User: The target is a STAS/SEC14 domain-containing protein from Cytophagales.

Target sequence: MILIHKNGFCKAQYDPSTKTVRTQYIGIANVESITDLLRKVLEFSAKQPIRHMIANLTLMQGTFTGALDFFEKEFYPTMIKNGLETYAMAVSSDVFTHFAATQLKKKVGGKLEWQAFPSVEKAEQWTSSLVKL

Starting minibinder: SLEAKRKRAEELAEMVEDVRGFLKELRAKTPPGSPNAEEKFRLLSQLEAKLDEMKRRLDDYLGGRRSIADYSEAEFTELFRQMAAIFKRYLALQ

Structure prediction before any mutation:
């Protein structure tokens, strides 16, 4: 696993064997920290193929709705252009996170294989079933 | 910085209002007399009460009754945990 970036709230790691980026978020959501992290993932995607993402929000509280425009207009379009095929989001029972995930899925609108899961294990299992040999 | 603390408090207050609207939608989608409707309404009301408490604390900081210098997001960790537990029970009834 290669560390792409981390800050005080979140981190992103790359697995070159599966071309998968894993992000993890801990604590009350911070839009600047999320956007900072994901811009580094965008920069990385220009240099290394990223086909799959698994976002672990199970330890996050609050919502990322302040970042929805960034996801829709900047992050996903570039990541899809650079080869992103699947995005799995693990979401806990936190009502704030649940709301944000619902809004994000609507904005993706089927342009990407996008699914939310109640645990990291289920997100990993789904993504693994889609990794090509 | 005090500016950063104020911005974070304002962001959390906006999140509270977003989720309040979401709970309103969940309530509106629950027909009276449908399976588990009374328990769902009770859990949604508990969540709304927690949002009210969060908003009251945030308003104290943003309105100057408490110094913004004392603002710490760690203060809200227990409220987030309580709301997550309530929402988990709600999801189990869906």
């Amino acid at each position: 696993m290669i560390l792409i970036h981390k800050n005080g709230f979140c981190k992103a790691q790359y697995d070159p064997s599966t071309k998968t980026v894993r992000t993890q978020y801990i604590g009350i959501a911070n839009v600047e920290s999320i956007t900072d992290l994901l811009r580094k993932v965008l920069e990385f995607s220009a240099k290394q193929p990223i086909r799959h993402m698994i976002a672990n929000l199970t330890l996050m509280q609050g919502t990322f709705t302040g970042a929805l425009d960034f996801f829709e207009k900047e992050f996903y379009p570039t990541m899809i252009k650079n080869g992103l095929e699947t995005y799995a989001m693990a979401v806990s029972s936190d009502v704030f996170t649940h709301f944000a995930a619902t809004q994000l899925k609507k904005k993706v609108g089927g342009k990407l294989e996008w699914q939310a899961f109640p645990s990291v294990e289920k997100a990993e299992q789904w993504t693994s079933s889609l990794v090509k040999l | 910085s005090l500016e950063a603390k104020r911005k974070r408090a304002e962001e959390l207050a906006e999140m509270v209002e977003d989720v309040r609207g979401f709970l309103k939608e969940l309530r509106a989608k629950t027909p009276p007399g449908s399976p588990n409707a009374e328990e769902k309404f009770r859990l949604l009301s508990q969540l709304e009460a927690k949002l009210d408490e969060m908003k009251r604390r945030l308003d104290d900081y943003l309105g100057g009754r408490r110094s913004i210098a004392d603002y710490s997001e760690a203060e809200f960790t227990e409220l987030f945990r309580q709301m997550a537990a309530i929402f988990k029970r709600y999801l189990a009834l869906q």

How does this design sit on the target?

Model: Its three helices gather around target F96, which meets binder M15, V19, L51, M54, F80 and M83. Binder F22 and F87 cover neighbouring parts of the same target helix, while binder R8 and A84 hydrogen-bond to target loops at A29 and S93. All structures and changes in binding here are computed, not measured.

User: If V19M/E73M were the only difference from the starting binder, would binding remain the same?

Model: No, it is predicted to fall sharply. Binder V19, in helix 1, originally rests against target V95 and F96, and binder E73, in helix 3, against target I28. The variant cannot be placed reliably, so contacts cannot explain the loss. The start remains the current lead.

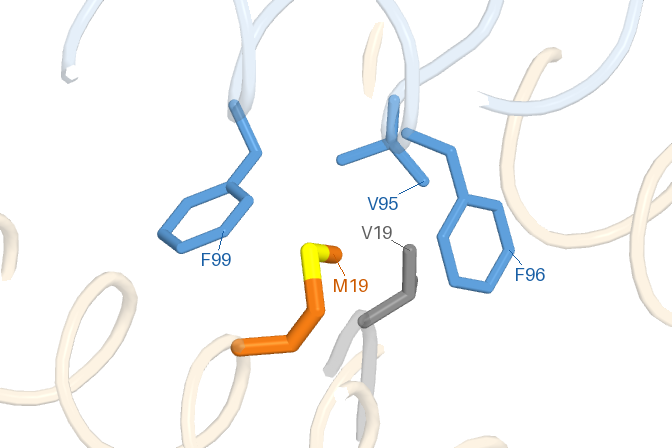
V19M, with the old side chain gray, the new one orange, and target V95, F96 and F99 blue. The close-ups each come from a single predicted structure, whose polar contacts are dashed; the text follows the consensus of the predictions, so the two can differ.

User: Verdict on V16Y?

Model: Detrimental, by prediction. In helix 1, valine only grazes target F96, and tyrosine finds no lasting partner. Binder L91 gains contact with target H98, but binder F80 loses target G62, so the bulky ring may shift the fit.

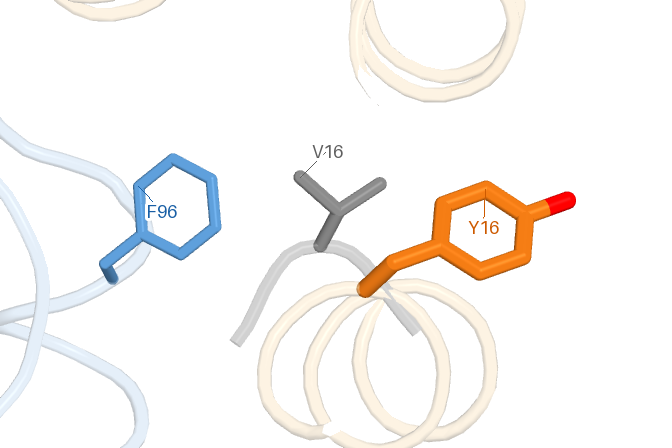
V16Y beside target F96.

User: If A84S/Y90F were made, would binding suffer?

Model: No, predicted binding improves, making this the current lead. Both positions lie in helix 3. Serine keeps alanine's backbone hydrogen bond to target S93 and adds another through its hydroxyl, while binder L91 settles against target H98. Neither ring at binder position 90 steadily touches the target. The new bond is a plausible cause, but this variant cannot separate the edits.

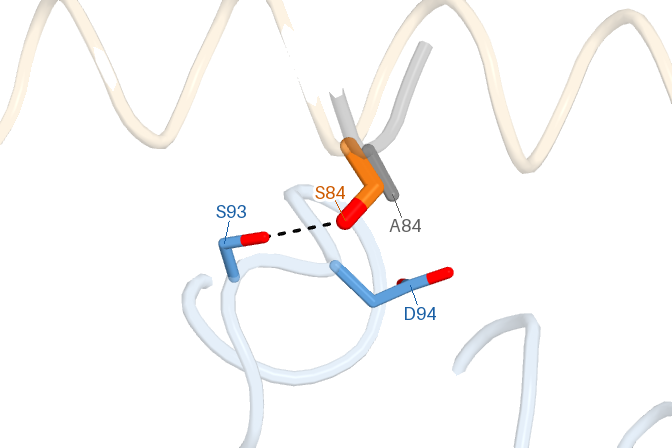
A84S beside target S93 and D94.

User: How does R8Y affect the thermodynamic favourability of binding?

Model: It drops steeply in the prediction. Arginine, in helix 1, hydrogen-bonds to the backbone of target A29, whereas tyrosine holds no steady contact. Binder F80 also leaves target I28 and Q61, and binder D18 loses the hydrogen bond it makes to target T65 in the current lead.

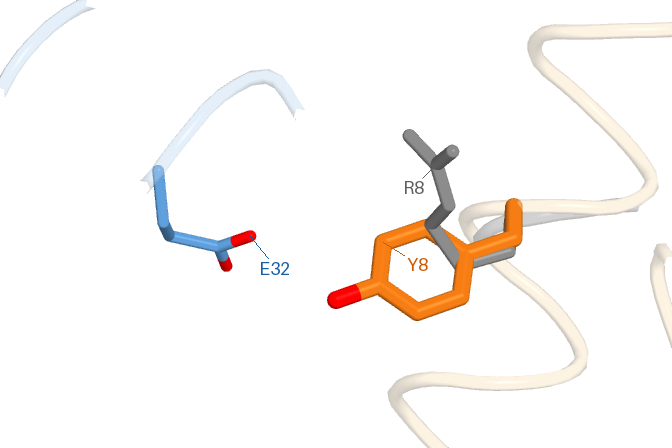
R8Y near target E32, with the old binder laid onto the new pose.

User: With M15Q/F87Y as the only difference, would binding stay the same?

Model: No, it is expected to decrease. In helix 1, glutamine keeps methionine's contacts with target T63 and F96 but loses A29 and G62. In helix 3, tyrosine keeps target V95 and H98, adding contact with S93 and a hydrogen bond to H98, though binder L91 loses that histidine. Burying more polar groups may be costly, but neither edit can be singled out.

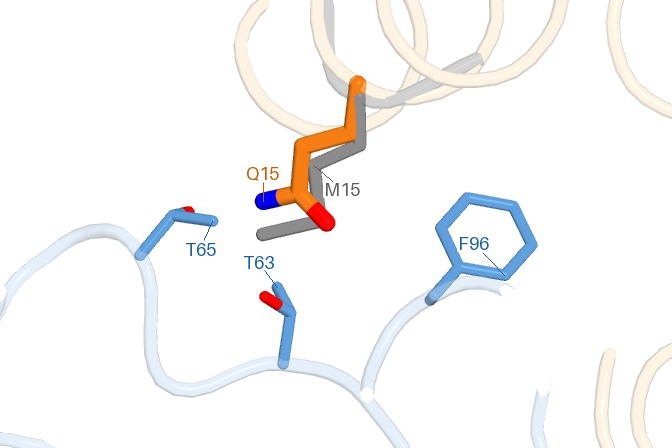
M15Q near target T63, T65 and F96, with the old binder laid onto the new pose.

User: Verdict on M54W?

Model: Detrimental, as modelled. Methionine and tryptophan both reach target F96 from helix 2, so the contacts leave this unexplained. The rigid ring may fit less comfortably among the surrounding side chains.

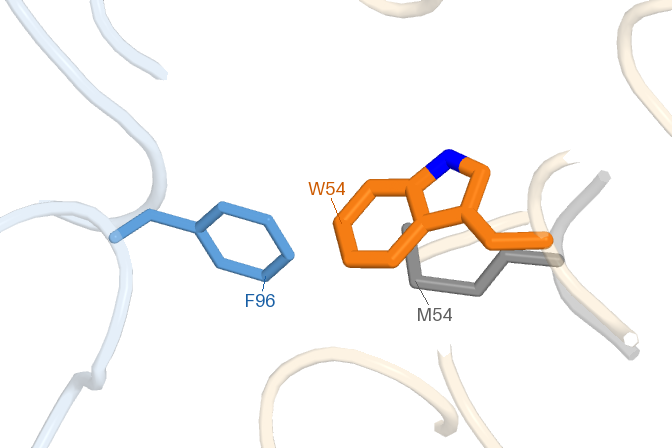
M54W beside target F96.

User: Would binding suffer with R8M?

Model: Yes, it is predicted to suffer greatly. Methionine is long and flexible, but its side chain cannot donate arginine's hydrogen bond to the target A29 backbone, and it finds no stable alternative. The bond between binder D18 and target T65 goes too.

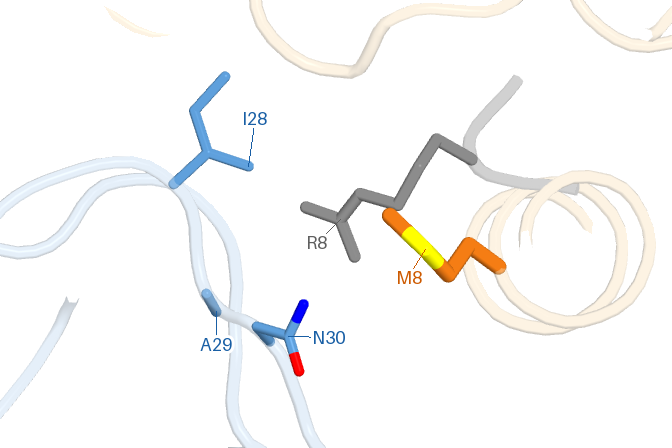
R8M beside target I28, A29 and N30.

User: What does L91Y do to the favourability of binding?

Model: The computed favourability falls a long way. Leucine, near the end of helix 3, lies against target H98, but tyrosine does not hold that contact. Binder S84 also loses its side-chain bond to target S93, suggesting that the larger ring unsettles this end of the helix.

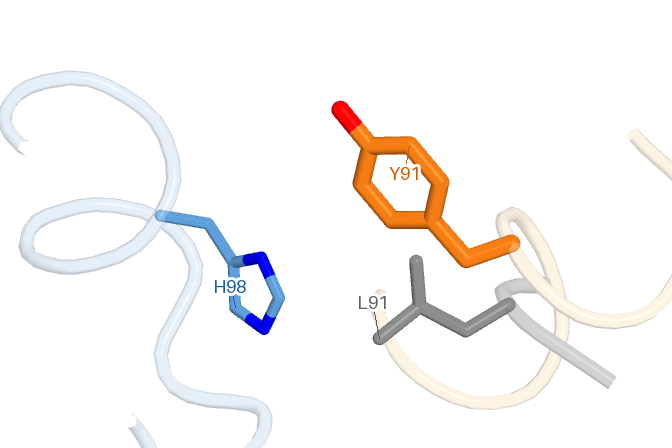
L91Y beside target H98.

User: If L91N were the only difference from the current lead, would binding be unchanged?

Model: No, a large decrease is predicted. Asparagine is close to leucine in size but polar, and only brushes target H98. Binder D18 loses target T65, and binder F80 loses target I28. Taken with tyrosine, this suggests that both leucine's shape and its hydrophobicity matter.

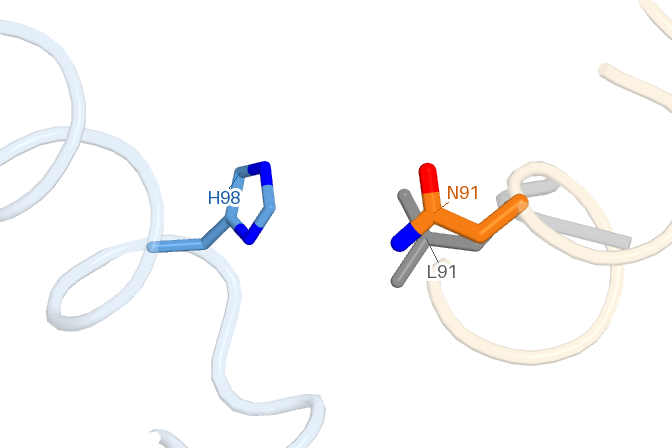
L91N beside target H98.

User: And the verdict on V16E?

Model: Detrimental in the prediction. Glutamate, like valine, hardly reaches target F96, and binder E11 even gains a hydrogen bond to the target V31 backbone. The contacts do not account for the loss, though a charge beside the hydrophobic core could be unfavourable.

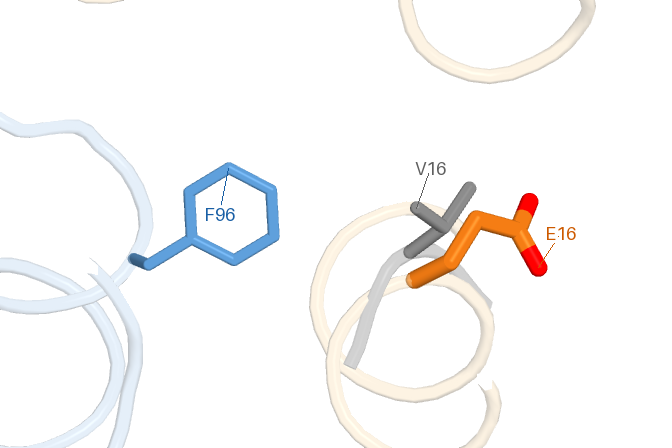
V16E beside target F96.

User: If M54I were made, would binding suffer?

Model: Yes, predicted binding suffers badly. Isoleucine loses methionine's contact with target F96, and binder R8, D18 and F80 let go of target A29, T65 and I28, respectively. Since isoleucine is shorter and branched, and tryptophan bulky, the position probably needs both reach and flexibility.

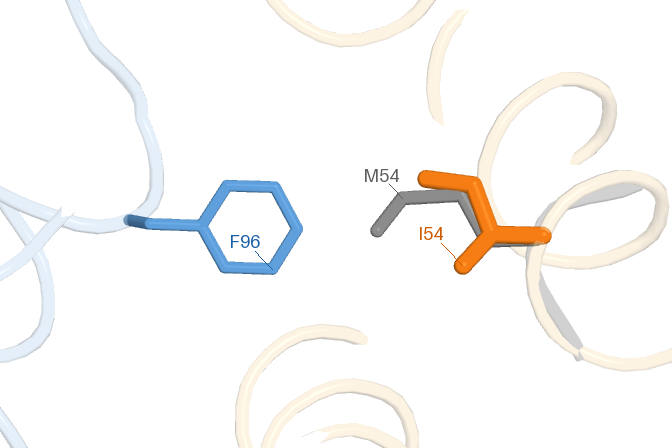
M54I near target F96, with the old binder laid onto the new pose.

User: How is the favourability of binding affected by F80W/F87W?

Model: It is computed to drop sharply. In helix 3, binder W80 keeps target Q61, G62 and F96 but loses I28, while binder W87 adds target S93 to V95 and H98. Binder R8 and D18 lose their hydrogen bonds to the target. One or both larger rings may push the surfaces out of register.

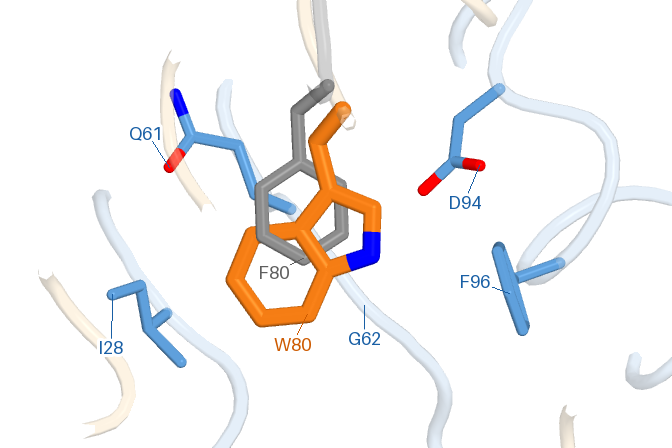
F80W among target I28, Q61, G62, D94 and F96.

User: Would binding remain the same with R8H/F22Y?

Model: No, it is predicted to decrease. Histidine preserves the bond to the target A29 backbone. Tyrosine, further along helix 1, keeps phenylalanine's contacts with target V95 and F99 and adds T102. Binder D18 loses its bond to target T65, but this pair alone cannot show which edit is responsible.

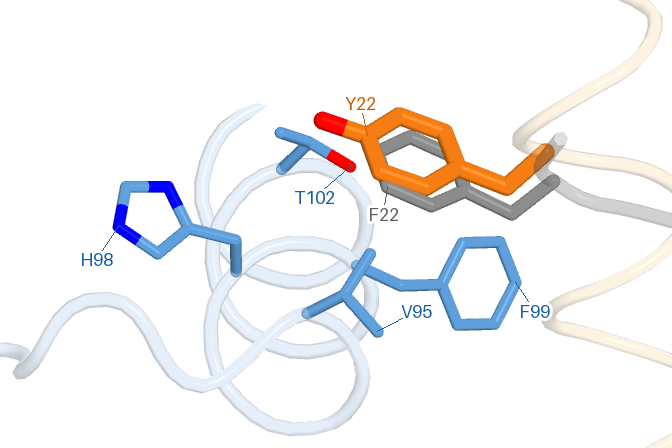
F22Y, from R8H/F22Y, beside target V95, H98, F99 and T102.

User: Verdict on E73M alone?

Model: Predicted to be detrimental. Methionine touches target I28 just as glutamate does, yet binder R8 and D18 lose their bonds to target A29 and T65. The cost may therefore be indirect, through the seating of helix 1.

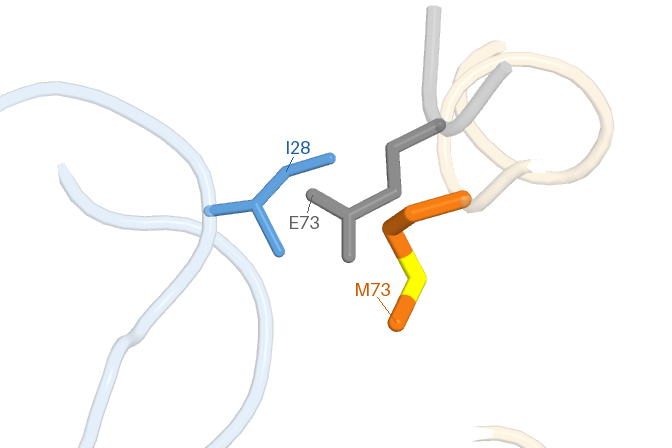
E73M beside target I28.

User: Would binding suffer with F22Y alone?

Model: No, it is expected to improve, and F22Y joins A84S/Y90F in the current lead. Both rings lie against target V95 and F99, so the contacts offer no clear explanation. The result does point to R8H as the likely liability in the earlier pair.

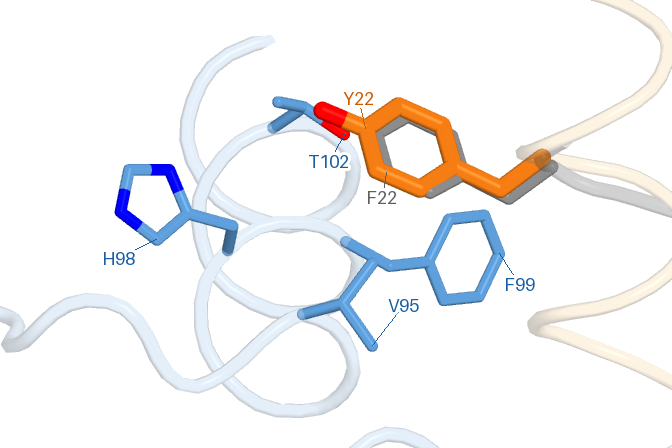
F22Y beside target V95, H98, F99 and T102.

User: How does S84A affect the favourability of binding?

Model: It goes down in the prediction, so serine stays. Alanine retains the backbone hydrogen bond to target S93 but lacks the hydroxyl for the side-chain bond. This reversal isolates binder position 84 and supports serine's contribution to A84S/Y90F.

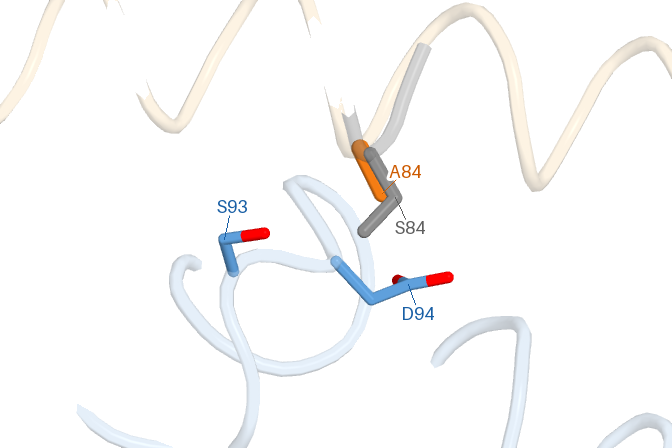
S84A beside target S93 and D94.

User: If R8Q were the only difference, would binding hold steady?

Model: No, modelled binding weakens greatly. In the current lead, arginine hydrogen-bonds to the backbones of target I28 and A29 and leans on N30. Glutamine merely skims N30, and binder M15 loses target G62. A shorter, neutral donor seems a poor substitute.

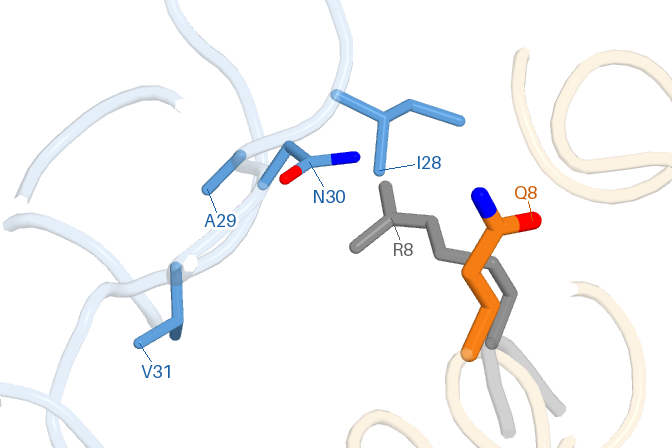
R8Q beside target I28, A29, N30 and V31.

User: Verdict on R8W?

Model: Strongly detrimental, by prediction. Tryptophan gives up arginine's backbone bonds and scarcely meets target N30, while binder D18 loses target T65. Across the replacements, the likely lesson is that this loop's carbonyls suit arginine's combination of reach, positive charge and hydrogen-bond donors.

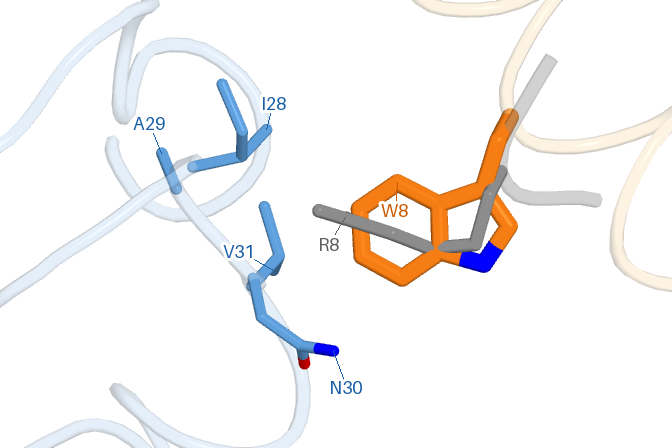
R8W beside target I28, A29, N30 and V31.

User: If D18E were made, would binding suffer?

Model: No, predicted binding improves, and this becomes the current lead. In helix 1, aspartate hydrogen-bonds to target T65 and touches F99. Glutamate leaves F99, lies against T65 and bonds to both target T63 and T65, probably because its extra methylene extends the carboxylate's reach. Binder Y22 also gains a hydrogen bond to target H98.

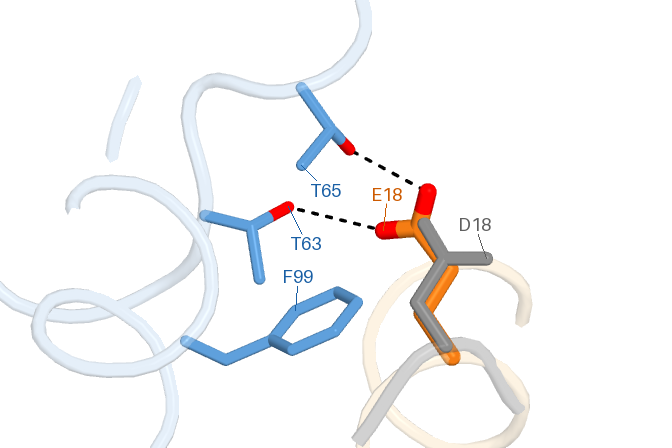
D18E beside target T63, T65 and F99.

User: Which design ranks best overall?

Model: The one carrying D18E/F22Y/A84S/Y90F, which is predicted to bind far better than the start, with a confidently modelled interface.

Final sequence: SLEAKRKRAEELAEMVEEVRGYLKELRAKTPPGSPNAEEKFRLLSQLEAKLDEMKRRLDDYLGGRRSIADYSEAEFTELFRQMSAIFKRFLALQ

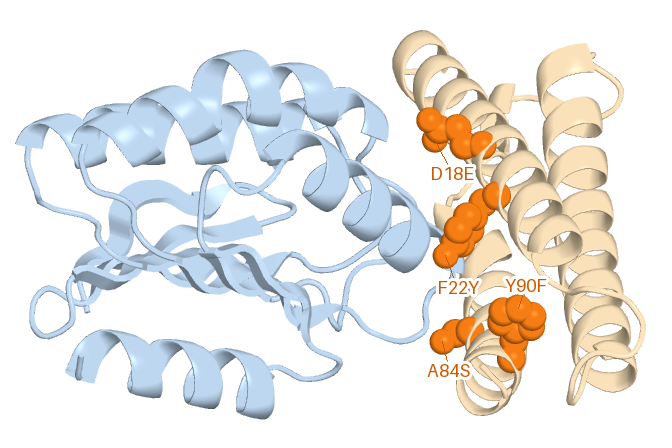
The final complex, with the target pale blue, the binder pale orange and the side chains that differ from the start as orange spheres.

User: What does this target want from a binder?

Model: The predictions favour a snug hydrophobic pocket for target F96, built from binder M15, V19, L51, M54, F80 and M83, with flexible methionine preferred at 54. Alongside it, they favour binder Y22, F87 and L91 covering target V95, H98 and F99.

Around that core, they favour polar side chains that reach the target's loops: arginine at binder position 8 for the target I28 and A29 backbones, glutamate at 18 for target T63 and T65, and serine at 84 for target S93. Binder K7 also forms a salt bridge with target E32 in the final model, though its value is untested, as is that of Y90F alone.

They argue against replacing binder R8, M54 or L91, putting tyrosine or glutamate at 16, or putting methionine at 73. Enlarging the core rings with F80W/F87W or adding polarity with M15Q/F87Y is also expected to weaken binding.